# Review of a minibinder design against an alphaproteobacterial host attachment protein

The target was a host attachment protein from Alphaproteobacteria, and the sequence used may represent a single domain of it. The binding site combined an exposed strand edge with the surfaces of neighbouring helices. The binder was a miniprotein of 93 residues.

Target sequence: MNLTGSSLVVVADGRRARVFEERRRSGPLFDVTAQLGDLSLHQHPASSSRGGVHDRIGPASHTGDEPTPKDRRETDFARLVGARTVQIMRQGGYDGLVLMAAPGTLGQLRRVMTHAGVTVTHAEPHDRTSESPASLRTRLRELRQHA

Starting binder: MKIELKLKEDGMAVATFKASDGSELDILVYKDDDEIPVFVFVSDSKKSKIELFTASSEEDAIEVILKQIEKFKKKYGKIEIVEQTPGGLHITD

The predicted pose of the binder on its target:
Amino acid sequence: MNLTGSSLVVVADGRRARVFEERRRSGPLFDVTAQLGDLSLHQHPASSSRGGVHDRIGPASHTGDEPTPKDRRETDFARLVGARTVQIMRQGGYDGLVLMAAPGTLGQLRRVMTHAGVTVTHAEPHDRTSESPASLRTRLRELRQHA
Amino acid sequence: MKIELKLKEDGMAVATFKASDGSELDILVYKDDDEIPVFVFVSDSKKSKIELFTASSEEDAIEVILKQIEKFKKKYGKIEIVEQTPGGLHITD
């Protein structure tokens, strides 16, 4: 059966994002990362953009998982990717949204989708930004079989 | 032009403007759980670009939105509002 069920597939980590279009269920993944366009961050000076002691935790931090300035920068990037994803979803009329991202990035993407009322059909907490479209095709099939 | 912004704790407010040549300006706004900052996303359909402005308050977010609408009007001329979130982001001319 040849059903029309297009999906957007967002693949991200804290530093980069790639976007693919599945124009029909189980079809090839087309790289449409260009639809993200130029992602511009305009940070206005806020009084507390960085916490002091929370940015450094003594001699070692292997016993604590405290937020860092890197975590904040990655969170802001995820917000921008998420907002652009919302716009693409609104404009494209996709039936589904798949997110494959590093755990922290995925959490922020999900928050943005929740605020926007965009349903995430499948999600995976894995950084797959370096995988080929063929590999991602396989990952998506596996993800949908175990959901 | 007058802007009212009333953000829901779990919602996103949107507004879309269209110029006579078909250009569109999209504005998306939200904040996490009534916290600072307010996140303002602005995209111009002709530029293939999206910008994130982080505002310190709803008042600052309104100022960002007004500035972006004014820039869009100056560049493309007469505009009309084609979409806006009822009760979230309300714009009157």
């Amino acid at each position: 059966m040849n059903l029309t069920g297009s999906s957007l597939v967002v693949v991200a980590d804290g530093r980069r994002a790639r976007v693919f279009e599945e124009r029909r269920r189980s079809g090839p993944l087309f790289d449409v990362t260009a639809q993200l366009g130029d992602l511009s961050l305009h940070q206005h000076p806020a009084s507390s953009s960085r916490g002091g002691v929370h940015d450094r935790i003594g001699p070692a931090s292997h016993t604590g998982d405290e937020p860092t300035p890197k975590d904040r920068r990655e969170t802001d990037f995820a917000r921008l990717v998420g907002a652009r994803t919302v716009q693409i979803m609104r404009q494209g009329g996709y039936d589904g949204l798949v997110l494959m991202a590093a755990p922290g990035t995925l959490g922020q993407l999900r928050r943005v989708m929740t605020h926007a009322g965009v349903t995430v059909t499948h999600a995976e907490p894995h950084d797959r930004t370096s995988e080929s479209p063929a590999s991602l095709r396989t990952r998506l099939r596996e993800l949908r079989q175990h959901a | 032009m007058k802007i009212e912004l009333k953000l829901k704790e779990d919602g996103m407010a949107v507004a879309t403007f269209k110029a006579s040549d078909g250009s569109e300006l999209d504005i998306l706004v939200y904040k996490d759980d009534d916290e600072i900052p307010v996140f303002v996303f602005v995209s111009d359909s002709k530029k293939s670009k999206i910008e994130l402005f982080t505002a310190s308050s709803e008042e600052d977010a309104i100022e960002v939105i007004l500035k972006q609408i004014e820039k869009f009007k100056k560049k493309y001329g007469k505009i009309e509002i084609v979409e806006q979130t009822p009760g979230g982001l309300h714009i009157t001319d």

In the starting model, the binder's fifth strand paired with the target's backbone at Asp38, Ser40 and His42. The binder's sheet lay across the target helix carrying Arg79, Leu80, Ala83 and Gln87, while its loops reached target His115 on another helix.

Nothing was measured in the lab: all structures were predicted, and each effect was judged from a computed score for the interface. Every trial changed one binder residue in the parent, meaning the best design up to that point.

## The sheet face and a nearby loop

Trial 1 changed tyrosine 30 to lysine and gave a much poorer predicted binder. In the parent, Tyr30 on the third strand rested against target His115. The lysine variant could not be placed on the target with confidence, so its contacts were unknown. Losing a flat ring and adding positive charge near target Arg79 and Arg111 could both have contributed.

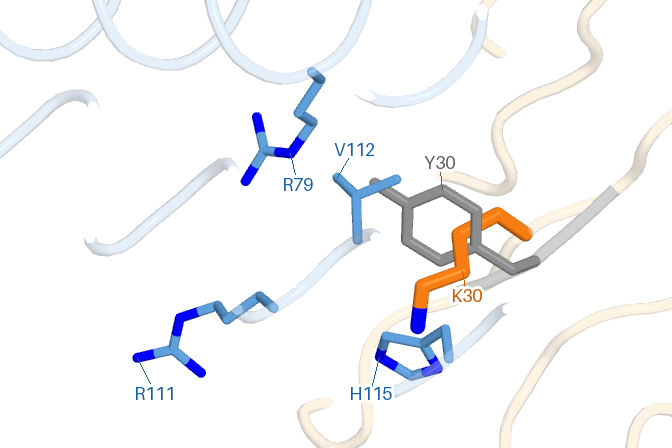
Tyrosine 30 to lysine, with the variant laid onto the parent's pose, showing the old side chain in gray, the new one in orange and target Arg79, Arg111, Val112 and His115 in blue. Dashes in these pictures mark polar contacts in a single prediction; the text follows the consensus of the predictions, so the two can differ.

In trial 2, serine 56 to methionine was predicted to be strongly deleterious. Neither residue made a consistent contact with the target from this loop position, so the contacts did not explain the loss.

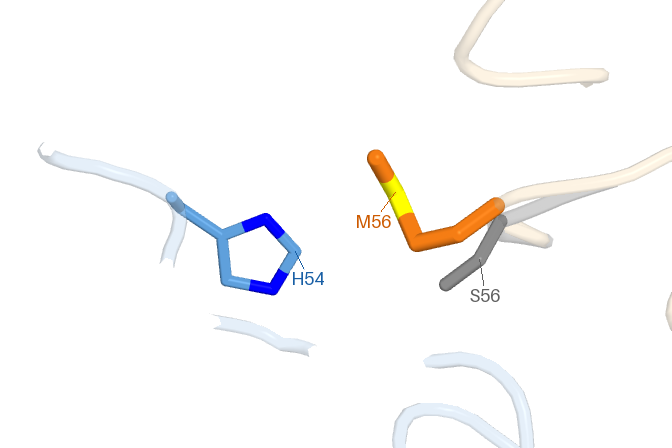
Serine 56 to methionine near target His54, with the parent binder laid onto the variant's pose.

With leucine 28 to lysine in trial 3, the modelled interaction got far weaker. Leu28, also on the third strand, had packed against target Val86 and Gln87, whereas the variant had no reliable docked position. A charged group was probably a poor substitute for a branched hydrocarbon on this helix surface. The starting design remained the parent.

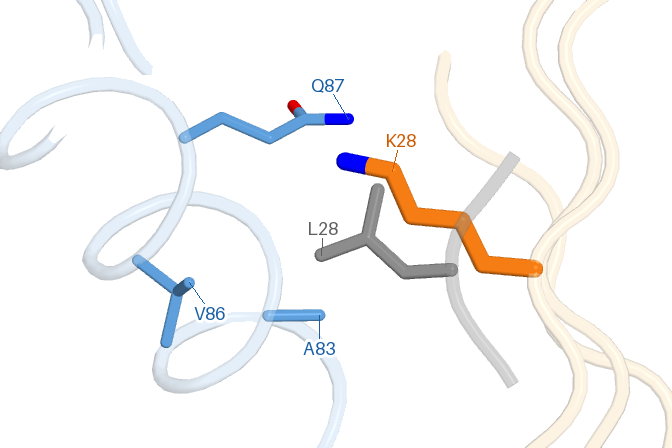
Leucine 28 to lysine beside target Ala83, Val86 and Gln87.

## The edge strand and the binder's helix

Trial 4, valine 64 to isoleucine, produced a better predicted binder. The position lay in the binder's helix and had no lasting target contact before or after. The extra carbon may have improved packing within the binder, although the interface offered no direct explanation. Ile64 was carried forward in the new parent.

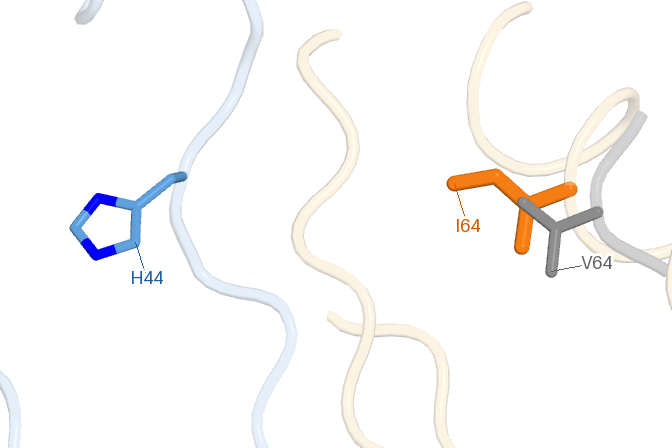
Valine 64 to isoleucine, shown with target His44.

Changing threonine 54 to glutamate in trial 5 was predicted to weaken binding sharply. Thr54, on the fifth strand, had only grazed target Gln43, and the variant yielded no trustworthy complex. So light a contact hardly accounted for the loss. Possibly the strand depended on threonine, whose branched side chain favors sheet structure, or the new charge sat poorly near target Asp76.

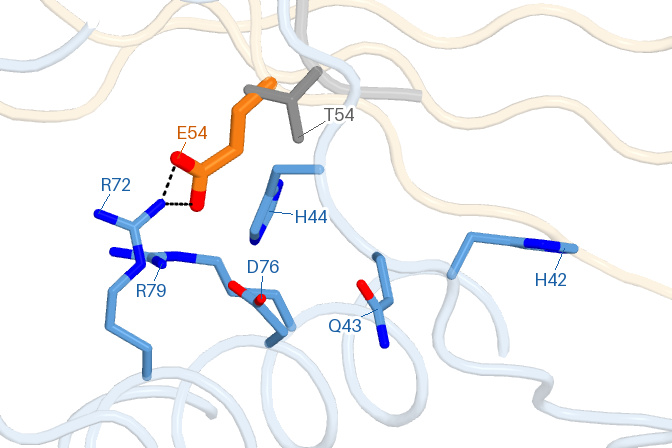
Threonine 54 to glutamate among target His42, Gln43, His44, Arg72, Asp76 and Arg79.

Serine 48 to asparagine, in trial 6, was superior by the score. Both residues formed a backbone hydrogen bond from the fifth strand to target Asp38. No new side-chain contact explained the gain, though asparagine may have better suited the local backbone shape. Asn48 joined Ile64 in the parent.

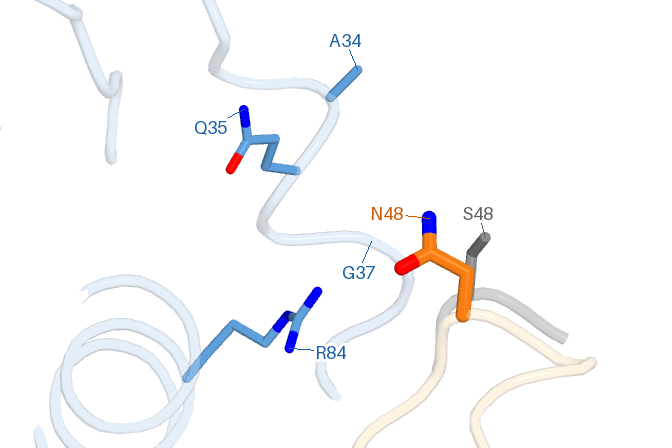
Serine 48 to asparagine near target Ala34, Gln35, Gly37 and Arg84.

In trial 7, glutamate 51 to methionine was predicted to be deleterious. Glu51, on the same strand, had hydrogen-bonded to target His42 in the starting model, but in this parent it only brushed Ser40 and Leu80. Methionine made similarly faint contact with target His42 and Leu80. Elsewhere, a backbone hydrogen bond that the parent made from Gly11 to target His115 disappeared. The hydrophobic side chain seemed to gain little in exchange for the lost charge.

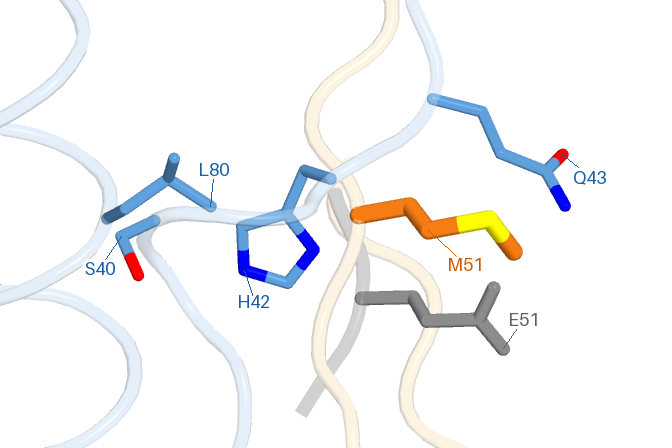
Glutamate 51 to methionine with target Ser40, His42, Gln43 and Leu80.

Trial 8 changed aspartate 60 to glutamate and was predicted to be neutral. Asp60, in the binder's helix, had made no regular contact, and the longer glutamate just reached target His44. Binder Asp32 meanwhile lost its hydrogen bond to target His115. Neither difference brought a clear net effect, and the parent was retained.

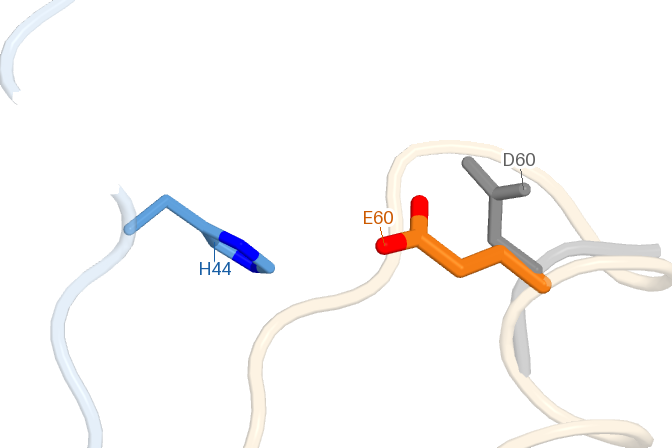
Aspartate 60 to glutamate near target His44.

## Around target His115, Ser40 and Gln87

Tyrosine 30 to phenylalanine, in trial 9, was far inferior by the score. Phenylalanine packed against target Val112 and His115 just as tyrosine did in the parent. However, binder Gly11 lost its hydrogen bond to His115, and binder Leu52 no longer packed against target Arg79. Both lysine and phenylalanine lacked tyrosine's hydroxyl, suggesting that this group mattered, even though no hydrogen bond from it to the target was identified.

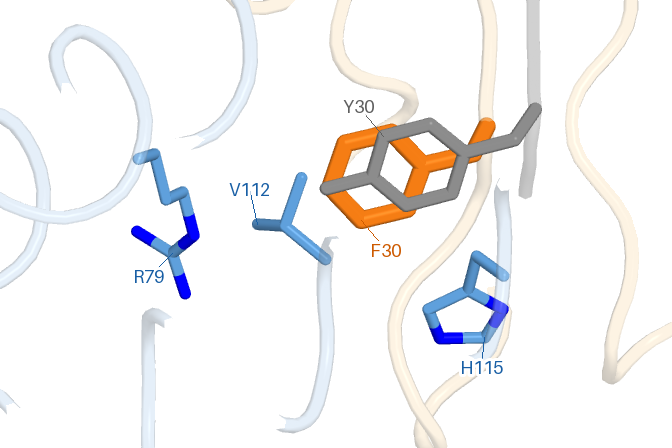
Tyrosine 30 to phenylalanine beside target Arg79, Val112 and His115.

The modelled interaction got weaker in trial 10, which changed glycine 11 to lysine. The backbone hydrogen bond from this loop residue to target His115 gave way to a glancing contact. Glycine can adopt backbone angles that are difficult for other residues, and the loop may have needed that freedom to reach the histidine.

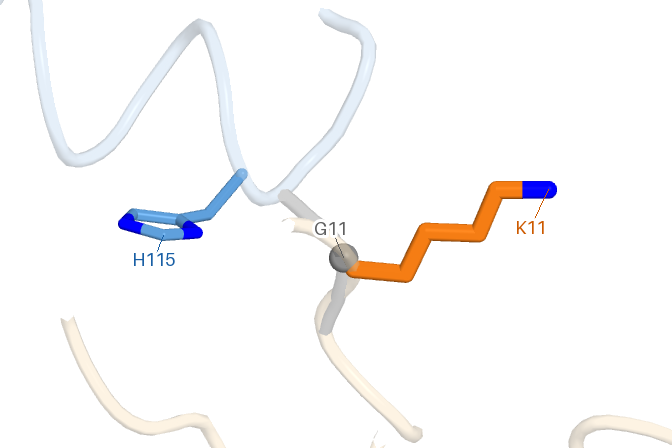
Glycine 11 to lysine next to target His115.

Trial 11 changed glutamate 51 to glutamine, giving a poorer predicted binder. Glutamine packed against target Ser40, where glutamate had made only marginal contact with Ser40 and Leu80. Because the two side chains are nearly the same size and shape, the result pointed toward a role for the negative charge.

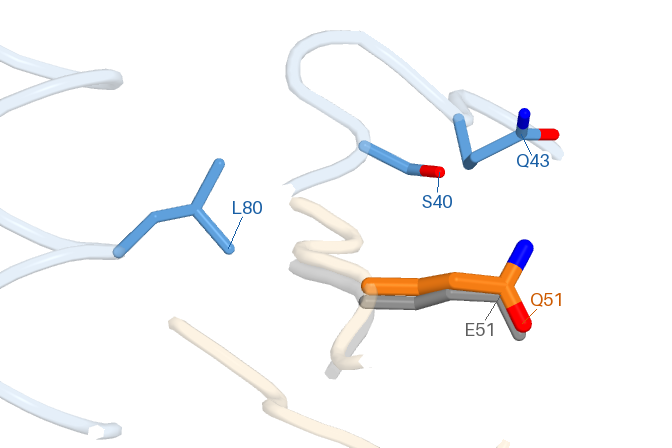
Glutamate 51 to glutamine with target Ser40, Gln43 and Leu80.

In trial 12, leucine 28 to histidine was predicted to weaken binding greatly. Histidine kept the packing against target Gln87 that leucine had in this parent. Two hydrogen bonds were lost, however, from binder Asp26 to Gln87 and from binder Gly11 to target His115. Taken with the lysine result, this suggested that polar side chains here unsettled the way the sheet lay on the target.

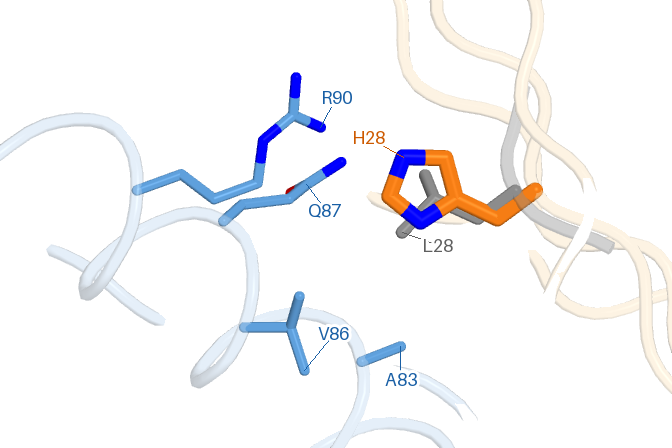
Leucine 28 to histidine beside target Ala83, Val86, Gln87 and Arg90.

## The patch at target Leu80 and Ala83

Phenylalanine 41 to glycine, in trial 13, made a far poorer predicted binder. From the fourth strand, Phe41 had covered target Arg79, Leu80 and Ala83. Without it, the prediction settled on no dependable binding arrangement. Removing the ring probably left a gap in the middle of the interface, and glycine may also have destabilized the strand.

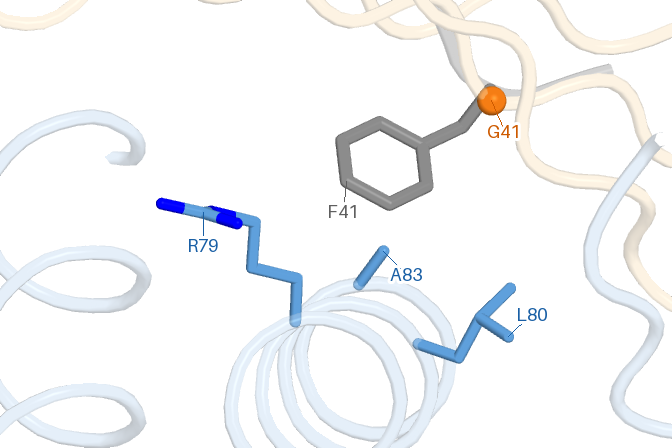
Phenylalanine 41 to glycine, with the variant laid onto the parent's pose beside target Arg79, Leu80 and Ala83.

Trial 14 changed isoleucine 50 to glutamate, which was predicted to be severely deleterious. Ile50 had done two jobs: its backbone paired with target Asp38 and Ser40, and its side chain packed among Leu39, Leu80, Ala83 and Arg84. The variant's placement was too uncertain to read contacts from. Burying a carboxylate in this largely nonpolar pocket would probably have been costly, even with an arginine alongside.

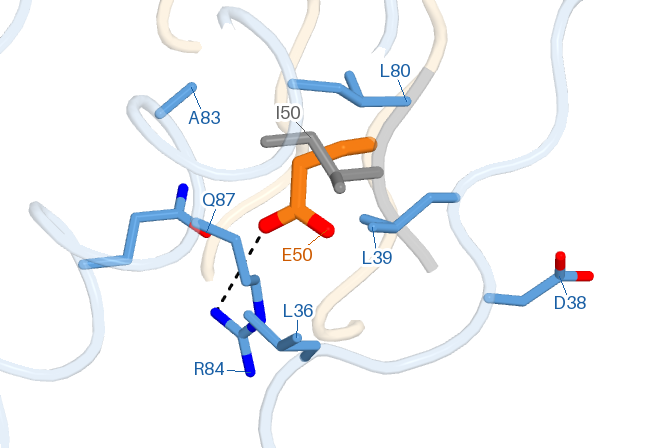
Isoleucine 50 to glutamate among target Leu36, Asp38, Leu39, Leu80, Ala83, Arg84 and Gln87.

## The rim of the interface

With valine 14 to tryptophan in trial 15, the modelled interaction became much weaker. Val14, on the second strand, had lightly touched target Arg90, and tryptophan packed against it more fully. Yet binder Gly11 and Asp32 both lost their hydrogen bonds to target His115, and Asp32 lost its salt bridge to target Arg111. The bulky ring may have shifted the binder, gaining local contact at the expense of these loops.

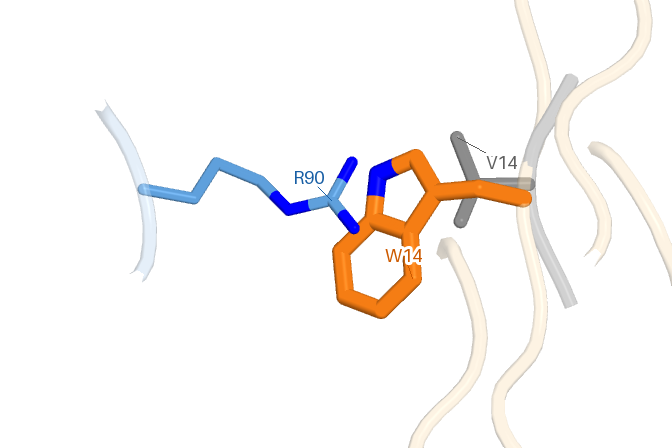
Valine 14 to tryptophan next to target Arg90.

Aspartate 10 to threonine was inferior by the score in trial 16. Asp10 had skimmed target Thr114 and His115 from its loop. Threonine packed against His115, and binder Ser43 gained a hydrogen bond to target Arg84. At the same time, His115 lost its hydrogen bonds with binder Gly11 and Asp32 and its packing with Met12. Aspartate often stabilizes turns, so it may have helped hold this loop in shape.

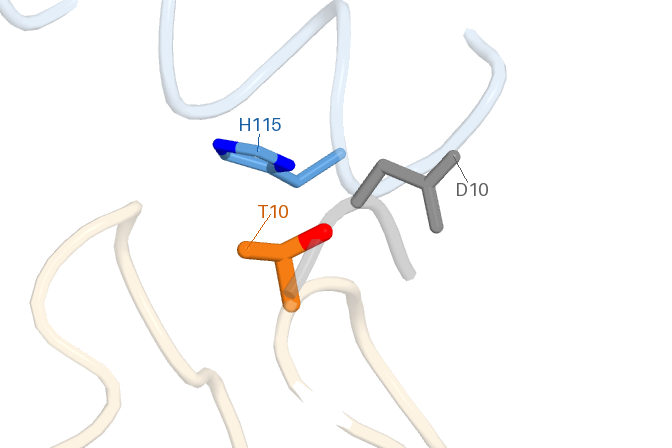
Aspartate 10 to threonine beside target His115.

In trial 17, glutamate 51 to alanine was predicted to weaken binding. Alanine packed against target His42 in place of glutamate's slight contacts with Ser40 and Leu80. Binder Lys31 gained a backbone hydrogen bond to target His115, while binder Asp33 and Glu35 formed salt bridges with target Arg111 and Arg72, respectively. Against this, binder Gly11 and Asp32 lost their hydrogen bonds to His115, and Phe41 came away from target Arg79.

Methionine, glutamine and alanine had thus all lowered the score at position 51. Their shared lack of negative charge was a plausible cause, although Glu51 formed no salt bridge with the target.

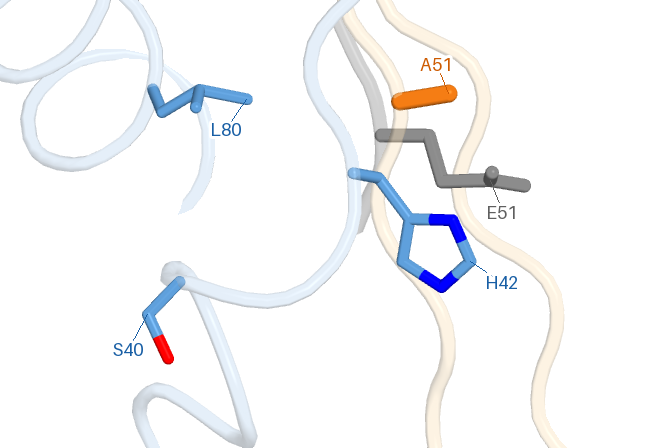
Glutamate 51 to alanine with target Ser40, His42 and Leu80.

Trial 18, aspartate 33 to glutamate, gave a poorer predicted binder. Asp33 had just touched target Arg111 from its loop, whereas glutamate kept no stable contact. The adjacent binder Asp32 also lost its salt bridge to target Arg79. With the charge unchanged, the longer side chain had presumably altered the loop's geometry.

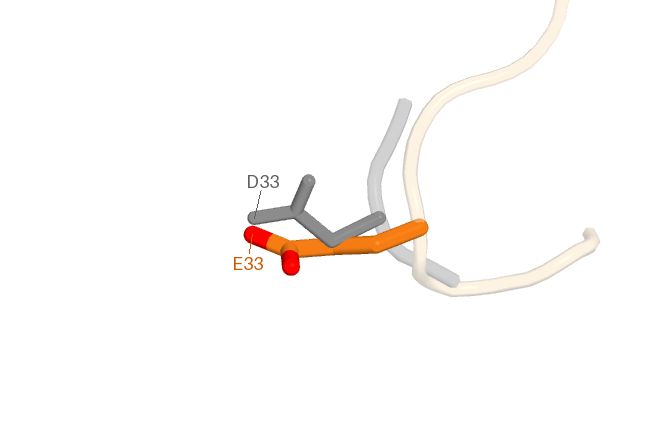
Aspartate 33 to glutamate, with no target residue close enough to be drawn.

## What the predictions favored at this site

The best design was the one from trial 6, carrying valine 64 to isoleucine and serine 48 to asparagine. It was a far better predicted binder than the starting design, and its interface was modelled with confidence.

Final binder: MKIELKLKEDGMAVATFKASDGSELDILVYKDDDEIPVFVFVSDSKKNKIELFTASSEEDAIEIILKQIEKFKKKYGKIEIVEQTPGGLHITD

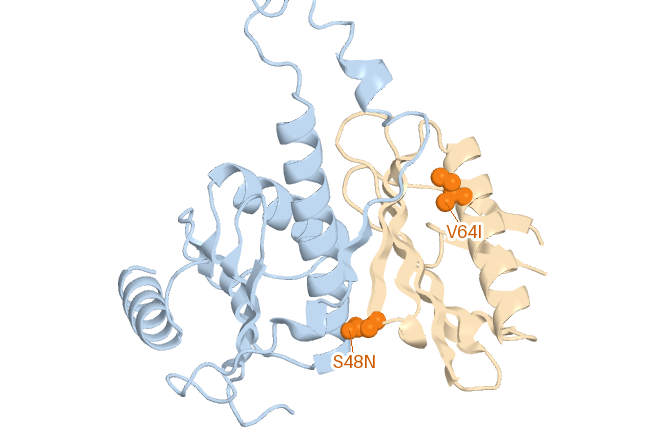
The final complex, with the target in pale blue, the binder in pale orange and the side chains that differ from the start as orange spheres.

The predictions favored a binder strand paired with target Asp38, Ser40 and His42, through the backbone of binder Asn48, Ile50 and Leu52. Beside it, the patch around target Leu80 and Ala83 called for substantial hydrophobic side chains, supplied by binder Phe41, Ile50 and Leu52. Along the same strand, glutamate was preferred at position 51 and threonine at 54. Target Gln87 was best met by leucine at binder position 28, with hydrogen bonds from Asp26 and Ser43.

Around target His115, the favored arrangement was tyrosine at binder position 30, the Asp10, Gly11 and Met12 loop, and short acidic residues at 32 and 33. Binder Asp32 bridged target Arg79 and Arg111, while Glu83 paired with target Arg90, although neither was changed to test its contribution.

The changes to avoid, by these predictions, were charged or polar residues at binder positions 28 and 50, loss of the ring at 41 or the hydroxyl at 30, and added bulk at 11, 14 or 56. Extra local contact did not help at positions 10, 14 or 51. Both predicted gains came from modest changes that added no direct contact of their own and left the strand pairing and hydrophobic patch intact.